# A minibinder against a YdhG-like domain-containing protein

The starting design is an 86-residue minibinder that rests two helices against the strands and neighbouring loops of its target, a YdhG-like domain-containing protein. All structures and binding effects described here are computed, not measured at the bench.

Target sequence: MTIAETIDDYIAKQNTWQSEQLAEFRKLVLSNDAVQEAWKWSVPVFLVEGKLVCAMSTFKDHIKFNFFQGASLHDQAGLFNSGLDSKQHRSINTSTGEVIDWPKLQQLVDEATTYAKGA

Starting design: GEEEEEEEIEFEGESVEDVLERLIDRLEEADDPRAERYLDLVYKALFRESAEIIAELMRELEKDGFPIPSELRRLAERVIEALRRQ

Structure prediction before any mutation:
Amino acid sequence: MTIAETIDDYIAKQNTWQSEQLAEFRKLVLSNDAVQEAWKWSVPVFLVEGKLVCAMSTFKDHIKFNFFQGASLHDQAGLFNSGLDSKQHRSINTSTGEVIDWPKLQQLVDEATTYAKGA
Amino acid sequence: GEEEEEEEIEFEGESVEDVLERLIDRLEEADDPRAERYLDLVYKALFRESAEIIAELMRELEKDGFPIPSELRRLAERVIEALRRQ
């Protein structure tokens, strides 16, 4: 099974609201042609030039978008709400009923991709 | 008193994610060739929050004699117990 098919299956098996948000995040990250998707740690992971950018996963009551170099990002819109004491990671945990600001999240992903390429 | 309040606040302020992120920081600082295998388990736990994965990590660290602060070991044990009650 290809990586893309594995990620398709991962997304499809989640609760409906989670599947919809994961599919949208995947589309958002892959809108940059330099980004490649991968399967690692049993979740979808996104890389640029072999370097980690972000990952997405689900939990019983929320979704996590994890940014591996999140502590080094400006995050101008203030989207990070988890992992705030980590030396490197930052995450966005979002629950059902919370509204995701997709344009601002795109800006954060673009920042993260640029940072990872320069690392 | 004071110890119970501090443990309660610390327990309430300590999430599974917080403990796992601190483990990641320690493992990356260790500069130990075994750390890659441990980090694989920690990242799996971070993205799946599984008591079984965390327990496997703790067994591997103990089996290998890998140095971890006693505080983080105790916190990991409490996290495992909390996850199993869910």
């Amino acid at each position: 099974m290809t990586i893309a098919e594995t990620i398709d299956d991962y997304i499809a098996k989640q609760n409906t609201w989670q599947s919809e948000q994961l599919a949208e995040f995947r589309k958002l990250v892959l809108s940059n042609d330099a980004v490649q998707e991968a399967w690692k740690w049993s979740v979808p992971v996104f890389l640029v030039e072999g370097k980690l950018v972000c990952a997405m996963s689900t939990f019983k009551d929320h979704i996590k978008f994890n940014f591996f170099q999140g502590a080094s990002l400006h995050d101008q819109a203030g989207l990070f709400n988890s992992g705030l004491d980590s030396k490197q990671h930052r995450s966005i945990n979002t629950s059902t009923g919370e509204v995701i600001d997709w344009p601002k999240l795109q800006q954060l992903v673009d920042e993260a991709t640029t940072y990872a390429k320069g690392a | 008193g004071e110890e119970e309040e501090e443990e309660e606040i610390e327990f309430e302020g300590e999430s599974v994610e917080d403990v796992l992120e601190r483990l990641i920081d320690r493992l990356e600082e260790a500069d130990d060739p075994r750390a890659e295998r441990y980090l694989d388990l920690v990242y799996k736990a971070l993205f799946r929050e599984s008591a079984e994965i965390i327990a496997e990590l703790m067994r591997e660290l103990e089996k290998d004699g890998f140095p971890i602060p006693s505080e983080l070991r105790r916190l990991a044990e409490r996290v495992i117990e909390a996850l199993r009650r869910q």

On the binder's second helix, Phe47 nestles among target Trp41, Val43, Ala55, Ser57, Lys64, Asn66 and Phe68. Binder Tyr43 lies against target Trp41, Phe68 and His89, hydrogen bonding to the last. In the loop that follows, binder Glu49 rests on target Phe59.

The first helix makes more polar contacts. Its Glu17 forms a salt bridge with target Lys64 and a hydrogen bond with Ser82, while binder Glu21, Asp25, Glu28 and Glu29 line the target loop from Ser86 to His89.

Each trial mutates the binder and is compared with the template, meaning the best design up to that point.

## Trial 1: L46V

Once L46V is in the sequence, predicted affinity is lower. Binder Leu46, on the second helix, only grazes target Phe59, Lys64 and His89. The shorter valine no longer reaches His89, and binder Phe47 loses its contact with target Lys64. Reduced reach and valine's weaker preference for helices are both plausible causes.

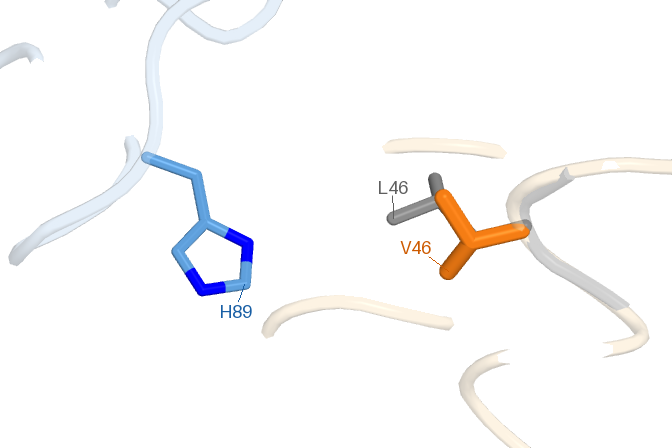
L46V beside target His89, with the old side chain in gray, the new one in orange and target residues in blue. Throughout, dashed lines are the polar contacts of just the one model drawn; a bond that most other predictions lack is treated as absent in the text.

## Trial 2: E5D/A30S/L46F

Compared with the template, the binder carrying E5D/A30S/L46F shows a predicted gain in affinity, and all three mutations are carried forward. Binder Phe46 settles against target Lys64, which leucine only brushes. Binder Arg48 gains a hydrogen bond to the backbone of target Ser42, although binder Glu21 loosens its hold on target His89. Loop positions 5 and 30 make no lasting contact before or after, so the new ring is the likeliest contributor, but the trial does not isolate it.

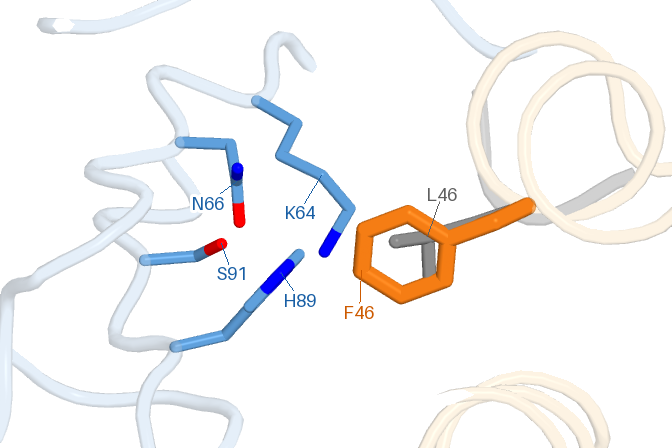
L46F with target Lys64, Asn66, His89 and Ser91.

## Trial 3: E17R

The modelled interface with E17R is likely worse than the template's. Binder Arg17 hydrogen bonds to target Asn66, Ser82 and Ser91 and touches Gly83, but it replaces the salt bridge to Lys64 with two positive charges close together. Binder Asp25 and Asp40 also lose hydrogen bonds, to target Lys87 and Trp41 respectively. The charge reversal probably costs more than the new bonds return.

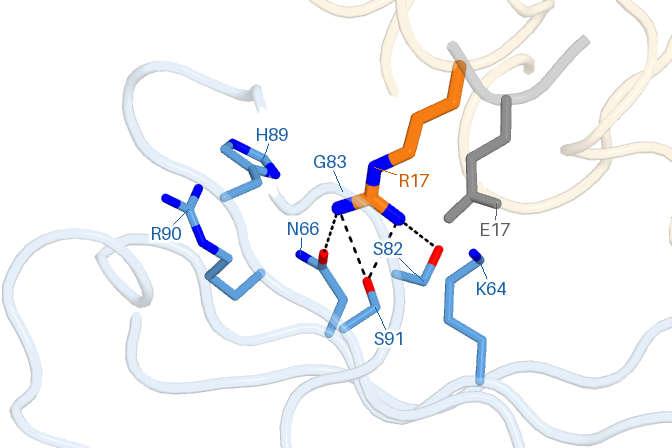
E17R with target residues including Lys64, Asn66, Ser82 and Ser91.

## Trial 4: I24T/F47I/R48S

With I24T/F47I/R48S in place, expected affinity is far lower. The mutations remove binder Phe47's ring, Arg48's bond to target Ser42 and Ile24's faint contact with target His89. The variant cannot be placed reliably on the target, so there are no new contacts to interpret and no single mutation can be blamed.

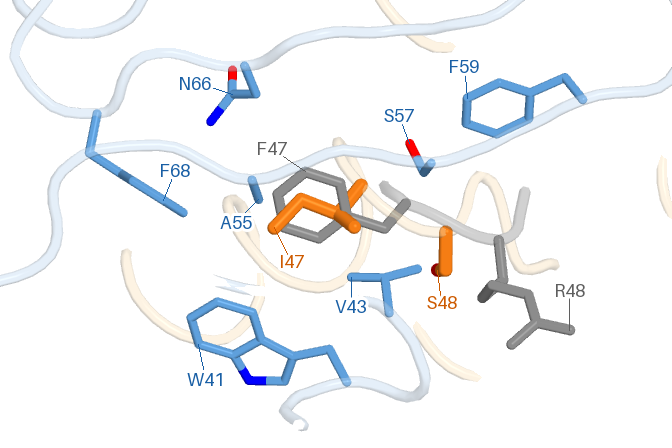
F47I and R48S with target residues including Trp41, Val43, Phe59 and Phe68.

## Trial 5: F47M

Relative to the template, the F47M binder shows a computed loss of affinity. Binder Met47 still meets target Trp41, Val43, Ala55, Asn66 and Phe68, and trades packing against Ser57 for a backbone hydrogen bond. With such similar partners, the difference may lie in shape: a flexible chain probably fills this pocket less well than a flat, rigid ring.

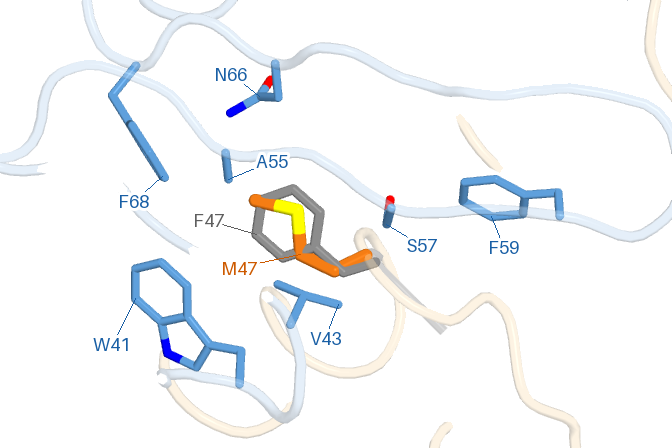
F47M among target residues including Trp41, Val43, Ser57 and Phe68.

## Trial 6: Y43W/F47T/E49V

The predicted interface for Y43W/F47T/E49V is far worse than the template's. Binder Thr47 packs only against target Val43 and bonds to the backbone of Trp41, giving up most of phenylalanine's contacts. Binder Trp43 reaches target Asn66 but lacks tyrosine's hydrogen bond to His89, while binder Val49 stays on target Phe59. The underfilled pocket is a reasonable suspect, though the three effects cannot be separated.

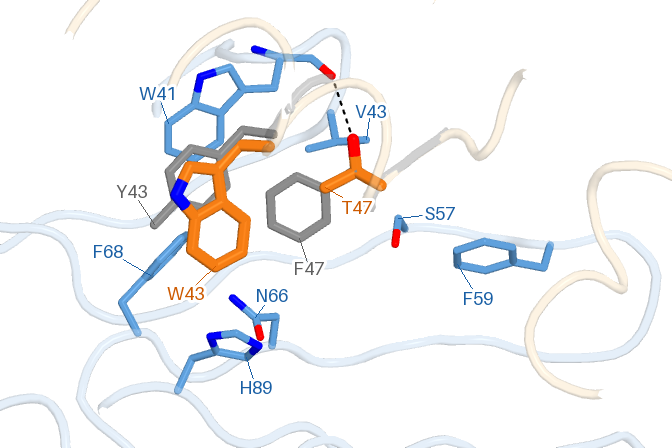
F47T and Y43W with target residues including Trp41, Val43, Asn66 and His89.

## Trial 7: F47W

Once F47W is introduced, predicted affinity falls sharply. Binder Trp47 keeps target Val43, Ala55, Ser57 and Asn66 and adds Lys64, but loses both aromatic partners, Trp41 and Phe68. The bond from binder Arg48 to target Ser42 also goes. The double ring appears too bulky to sit where phenylalanine does.

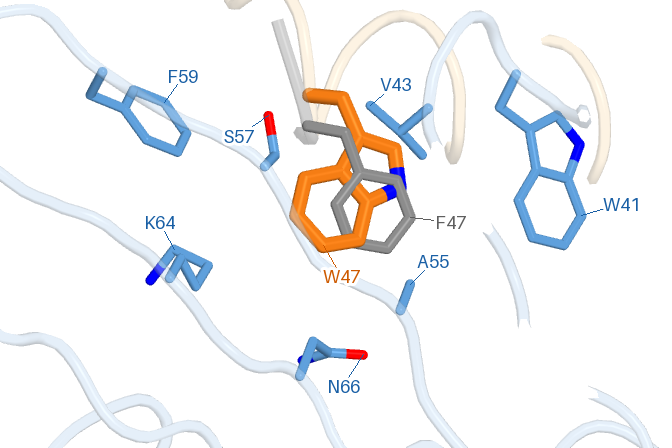
F47W with target residues including Trp41, Val43, Lys64 and Asn66.

## Trial 8: E21L

Against the template, the binder with E21L shows a modelled gain in affinity and becomes the new template. Binder Glu21, on the first helix, only skims target Gly83, Ser86 and His89, whereas leucine sits firmly against the latter two. Binder Phe46 also gains target Asn66, while binder Arg48 leaves target Ser42. An uncharged side chain probably suits this spot because it can pack there without pulling a charge out of water.

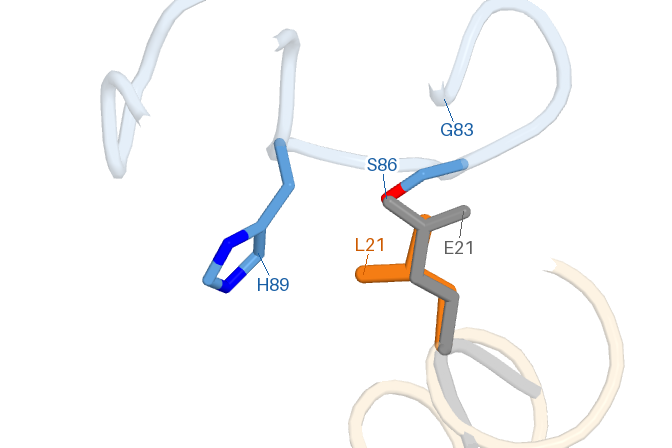
E21L beside target Gly83, Ser86 and His89.

## Trial 9: Y43M/F46T/E49F

The computed interface for Y43M/F46T/E49F is likely poorer than the template's. Binder Met43 keeps tyrosine's packing partners but not its hydrogen bond to target His89. Binder Thr46 gives up target Lys64 and Asn66 for a glancing touch on Phe59. Binder Phe49 stays against that same target ring, and binder Glu7 picks up target Phe59 and His62, but binder Glu8 comes near the like-charged target Asp61. The losses on the second helix plausibly outweigh the gains.

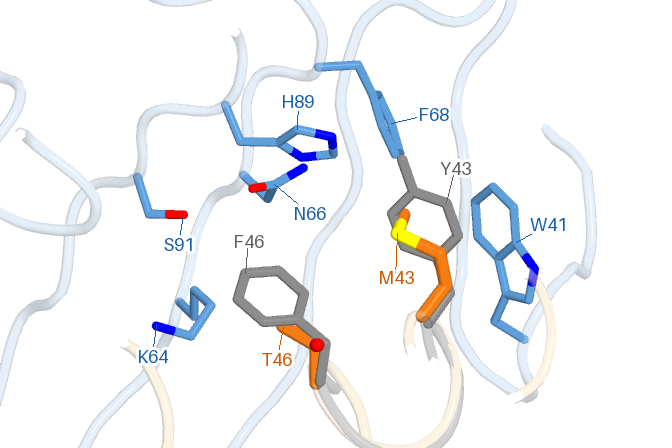
Y43M and F46T with target residues including Trp41, Lys64, Asn66 and His89.

## Trial 10: E17L/Y43F/F46L

With E17L/Y43F/F46L in the sequence, affinity is expected to be much lower. Binder Leu17 touches target Ser82 but can neither hydrogen bond to it nor form a salt bridge with Lys64. Binder Phe43 lacks the hydroxyl that bonds to target His89, and binder Leu46 only grazes target Phe59 and Lys64. The lysine thus loses two close partners at once, which may help explain the size of the drop.

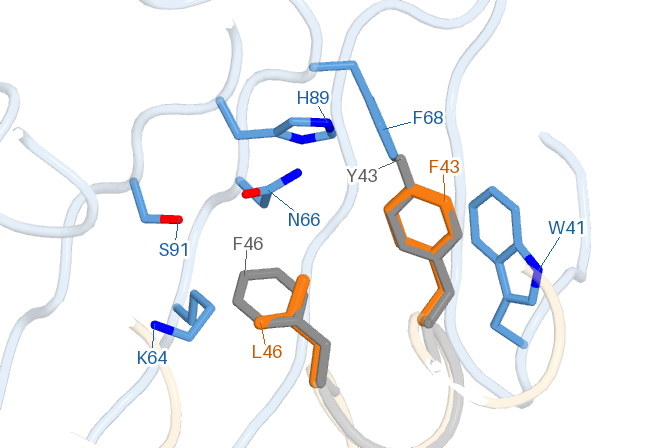
Y43F and F46L with target residues including Lys64, Asn66, Phe68 and His89.

## Trial 11: E6N/L21Q/E29D

The binder carrying E6N/L21Q/E29D shows essentially no change in predicted affinity, and the template is kept. Binder Gln21 preserves the packing against target Ser86 and His89 and adds a hydrogen bond to Ser86. Binder Asp29 retains the salt bridge to target Lys87, and position 6 has no stable partner either way. This suggests that position 21 can be polar if it is neutral and long enough to pack.

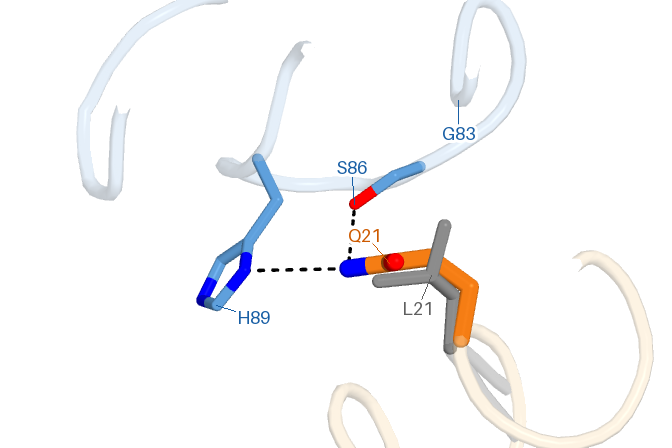
L21Q beside target Gly83, Ser86 and His89.

## Trial 12: E6R/E28R/F47Y

The modelled interface for E6R/E28R/F47Y is likely weaker than the template's. Binder Tyr47 hydrogen bonds to target Asn66 but no longer packs against it or Phe68. Binder Arg28 engages target Gln88, which glutamate hardly reaches, and binder Arg6 finds no regular partner. The extra hydroxyl may unsettle the ring in its pocket, although the two charge reversals could also contribute.

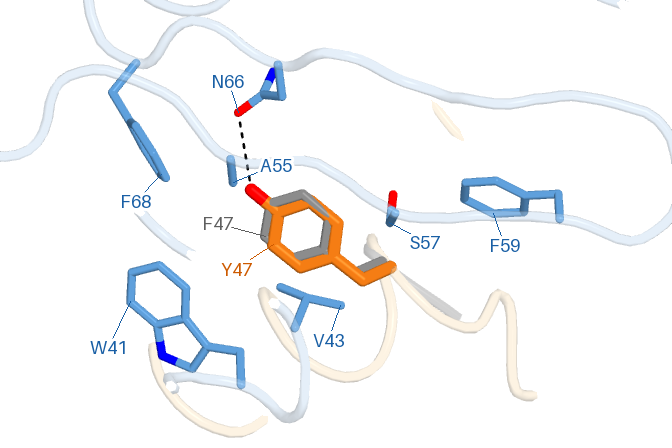
F47Y with target residues including Trp41, Val43, Asn66 and Phe68.

## Trial 13: E49I

Once E49I is in the sequence, predicted affinity is higher, and the mutation joins the template. Both side chains at this binder loop position rest on target Phe59, but isoleucine offers the ring a wholly nonpolar surface. Near the binder's N-terminus, Asp5 and Glu7 gain hydrogen bonds to target His62, and Glu7 also meets target Phe59. The benefit may come from the better hydrophobic match, these added contacts or both.

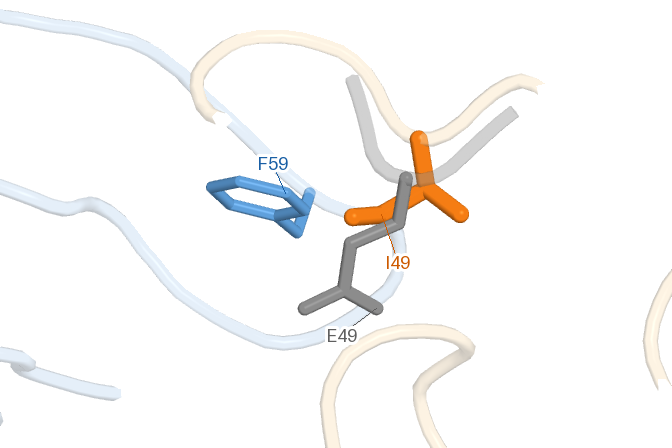
E49I against target Phe59.

## Trial 14: F46Y

Compared with the template, the F46Y binder shows a large predicted loss of affinity. Binder Tyr46 still lies against target Lys64 and Asn66 and adds hydrogen bonds to Asn66 and Ser91, while binder Glu28 loses one to target His89. These contacts do not explain so large a drop. Crowding or the cost of burying a hydroxyl is a possible cause.

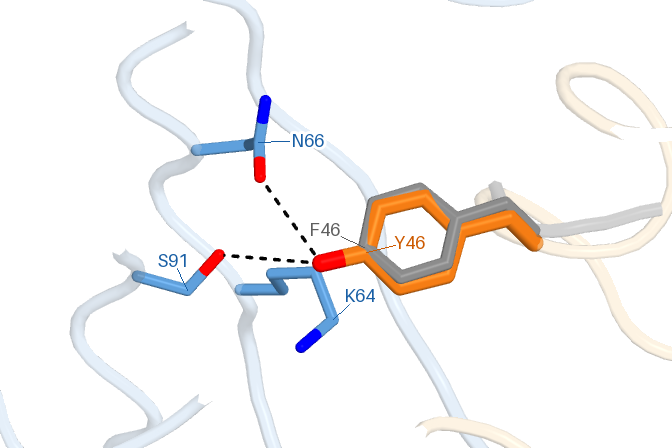
F46Y with target Lys64, Asn66 and Ser91.

## Trial 15: D5E/E29S/I49M

The computed interface for D5E/E29S/I49M is far worse than the template's. Binder Asp5 bonds to target His62 and the backbone of Asp61, despite the latter's like charge, whereas Glu5 holds neither. Binder Glu7 also comes away from target Phe59 and His62, and binder Ser29 cannot keep the salt bridge to target Lys87. Binder Met49 stays on target Phe59 and binder Arg48 regains target Ser42, but these apparently do not offset the losses.

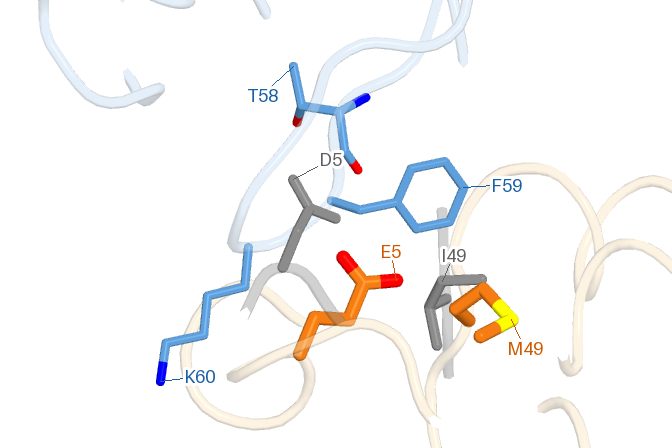
D5E and I49M near target Thr58, Phe59 and Lys60, with the old binder laid onto the new pose.

## Trial 16: E28Y/E29W/F46L

With E28Y/E29W/F46L in place, modelled affinity is far lower. Binder Tyr28 and Trp29 both lean on target Gln88, replacing a hydrogen bond to His89 and a salt bridge to Lys87. Binder Ile24 and Asp25 lose packing on the same target loop, and binder Leu46 falls short of target Lys64 and Asn66. Both helices lose contacts, so either could account for the result.

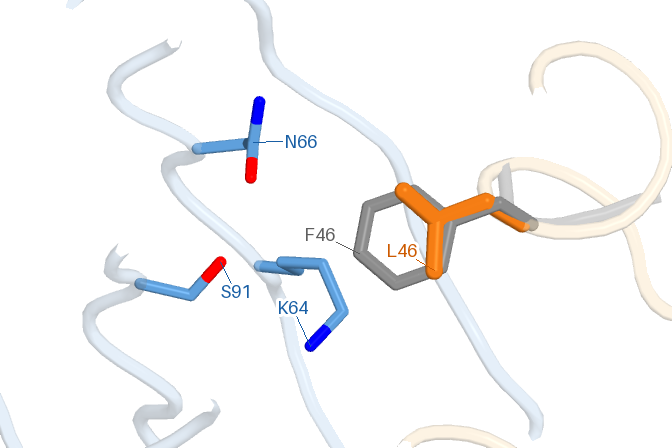
F46L with target Lys64, Asn66 and Ser91.

## Trial 17: E17D/E28N/Y43F

Next to the template, the binder carrying E17D/E28N/Y43F shows a computed loss of affinity. Binder Asp17 keeps its bonds to target Lys64 and Ser82. Target His89, however, loses three interactions with the binder: Phe43 cannot hydrogen bond to it, Asn28 bonds to target Gln88 instead, and Ile24 no longer packs against it. A weaker hold on this histidine is a plausible cause.

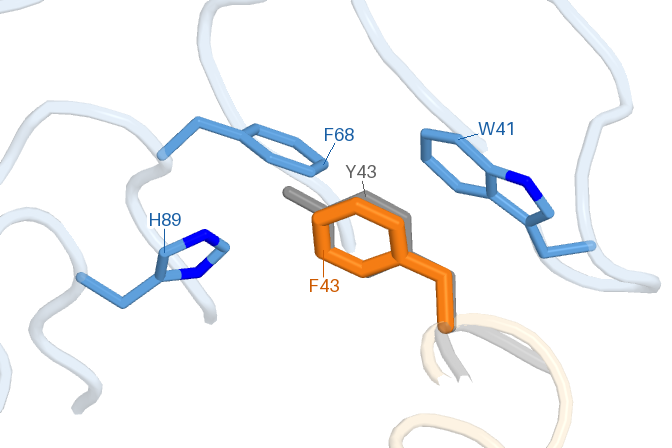
Y43F with target Trp41, Phe68 and His89.

## Trial 18: E17N/L21A/F46E

The predicted interface for E17N/L21A/F46E is much poorer than the template's. Binder Asn17 loses the bonds to target Lys64 and Ser82, binder Ala21 scarcely reaches target Ser86, and binder Glu46 only brushes target Phe59 and Asn66. Binder Ile49 also slips off target Phe59. Moving the acid from position 17 to 46 does not restore the salt bridge, and the several losses probably add up.

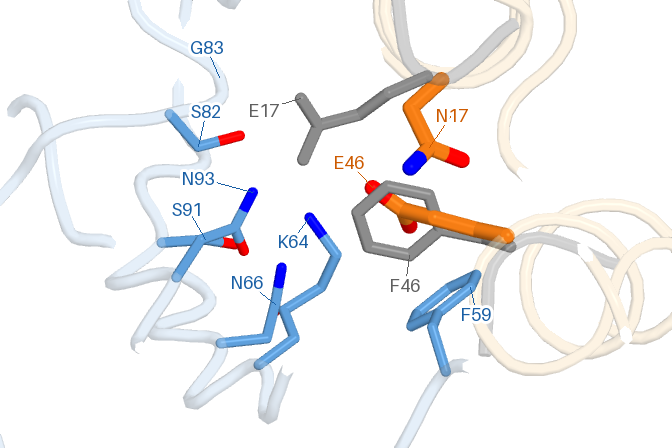
F46E and E17N with target residues including Phe59, Lys64, Asn66 and Ser82.

## Trial 19: E6D

Once E6D is introduced, expected affinity is about the same, and the template stands. Neither acid at this binder loop position makes lasting contact with the target, which is consistent with shortening it having little effect.

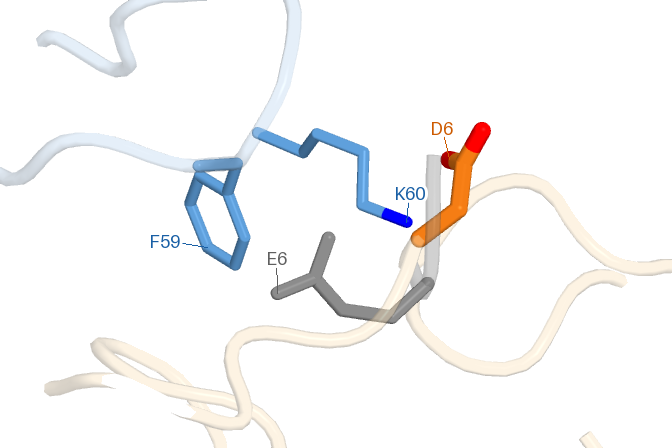
E6D with target Phe59 and Lys60.

## The final design: E5D/E21L/A30S/L46F/E49I

The best design is the one from trial 13, which also carries the mutations from trials 2 and 8. It is predicted to bind far better than the starting design, and its interface is modelled with confidence.

Final design: GEEEDEEEIEFEGESVEDVLLRLIDRLEESDDPRAERYLDLVYKAFFRISAEIIAELMRELEKDGFPIPSELRRLAERVIEALRRQ

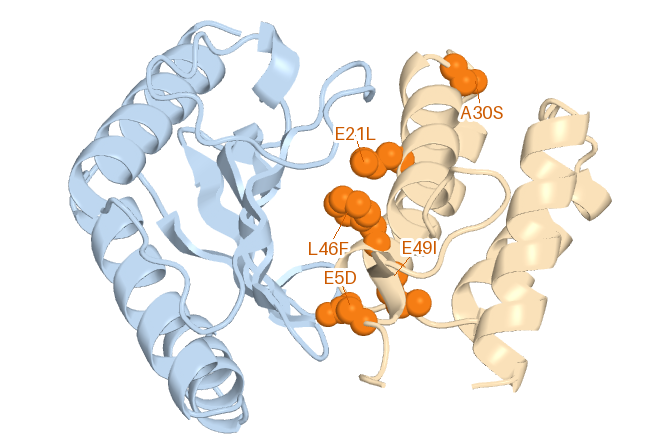
The final complex, with the target in pale blue, the binder in pale orange and the side chains that differ from the start as orange spheres.

## What this target wants from a binder

The predictions favor an aromatic core on the binder's second helix. Position 47 does best with phenylalanine, in the pocket lined by target Trp41, Val43 and Phe68. Position 46 also favors phenylalanine, against target Lys64 and Asn66. Tyrosine at 43 combines packing with a hydrogen bond to target His89, although its replacements are only seen alongside other mutations.

Around that core, they favor an acid at binder position 17 facing target Lys64, a neutral side chain of leucine or glutamine size at 21 against target Ser86 and His89, and isoleucine at 49 on target Phe59. Combined mutations give more tentative support to an acid at 29 for target Lys87 and aspartate at 5 near target His62. Binder position 6 appears tolerant.

The predictions argue against a positive charge at 17, smaller side chains at 46 or 47, tryptophan at 47 and tyrosine at 46. Extra hydrogen bonds are an unreliable guide here, since E17R and F46Y each add some at the mutated position and still lower predicted affinity.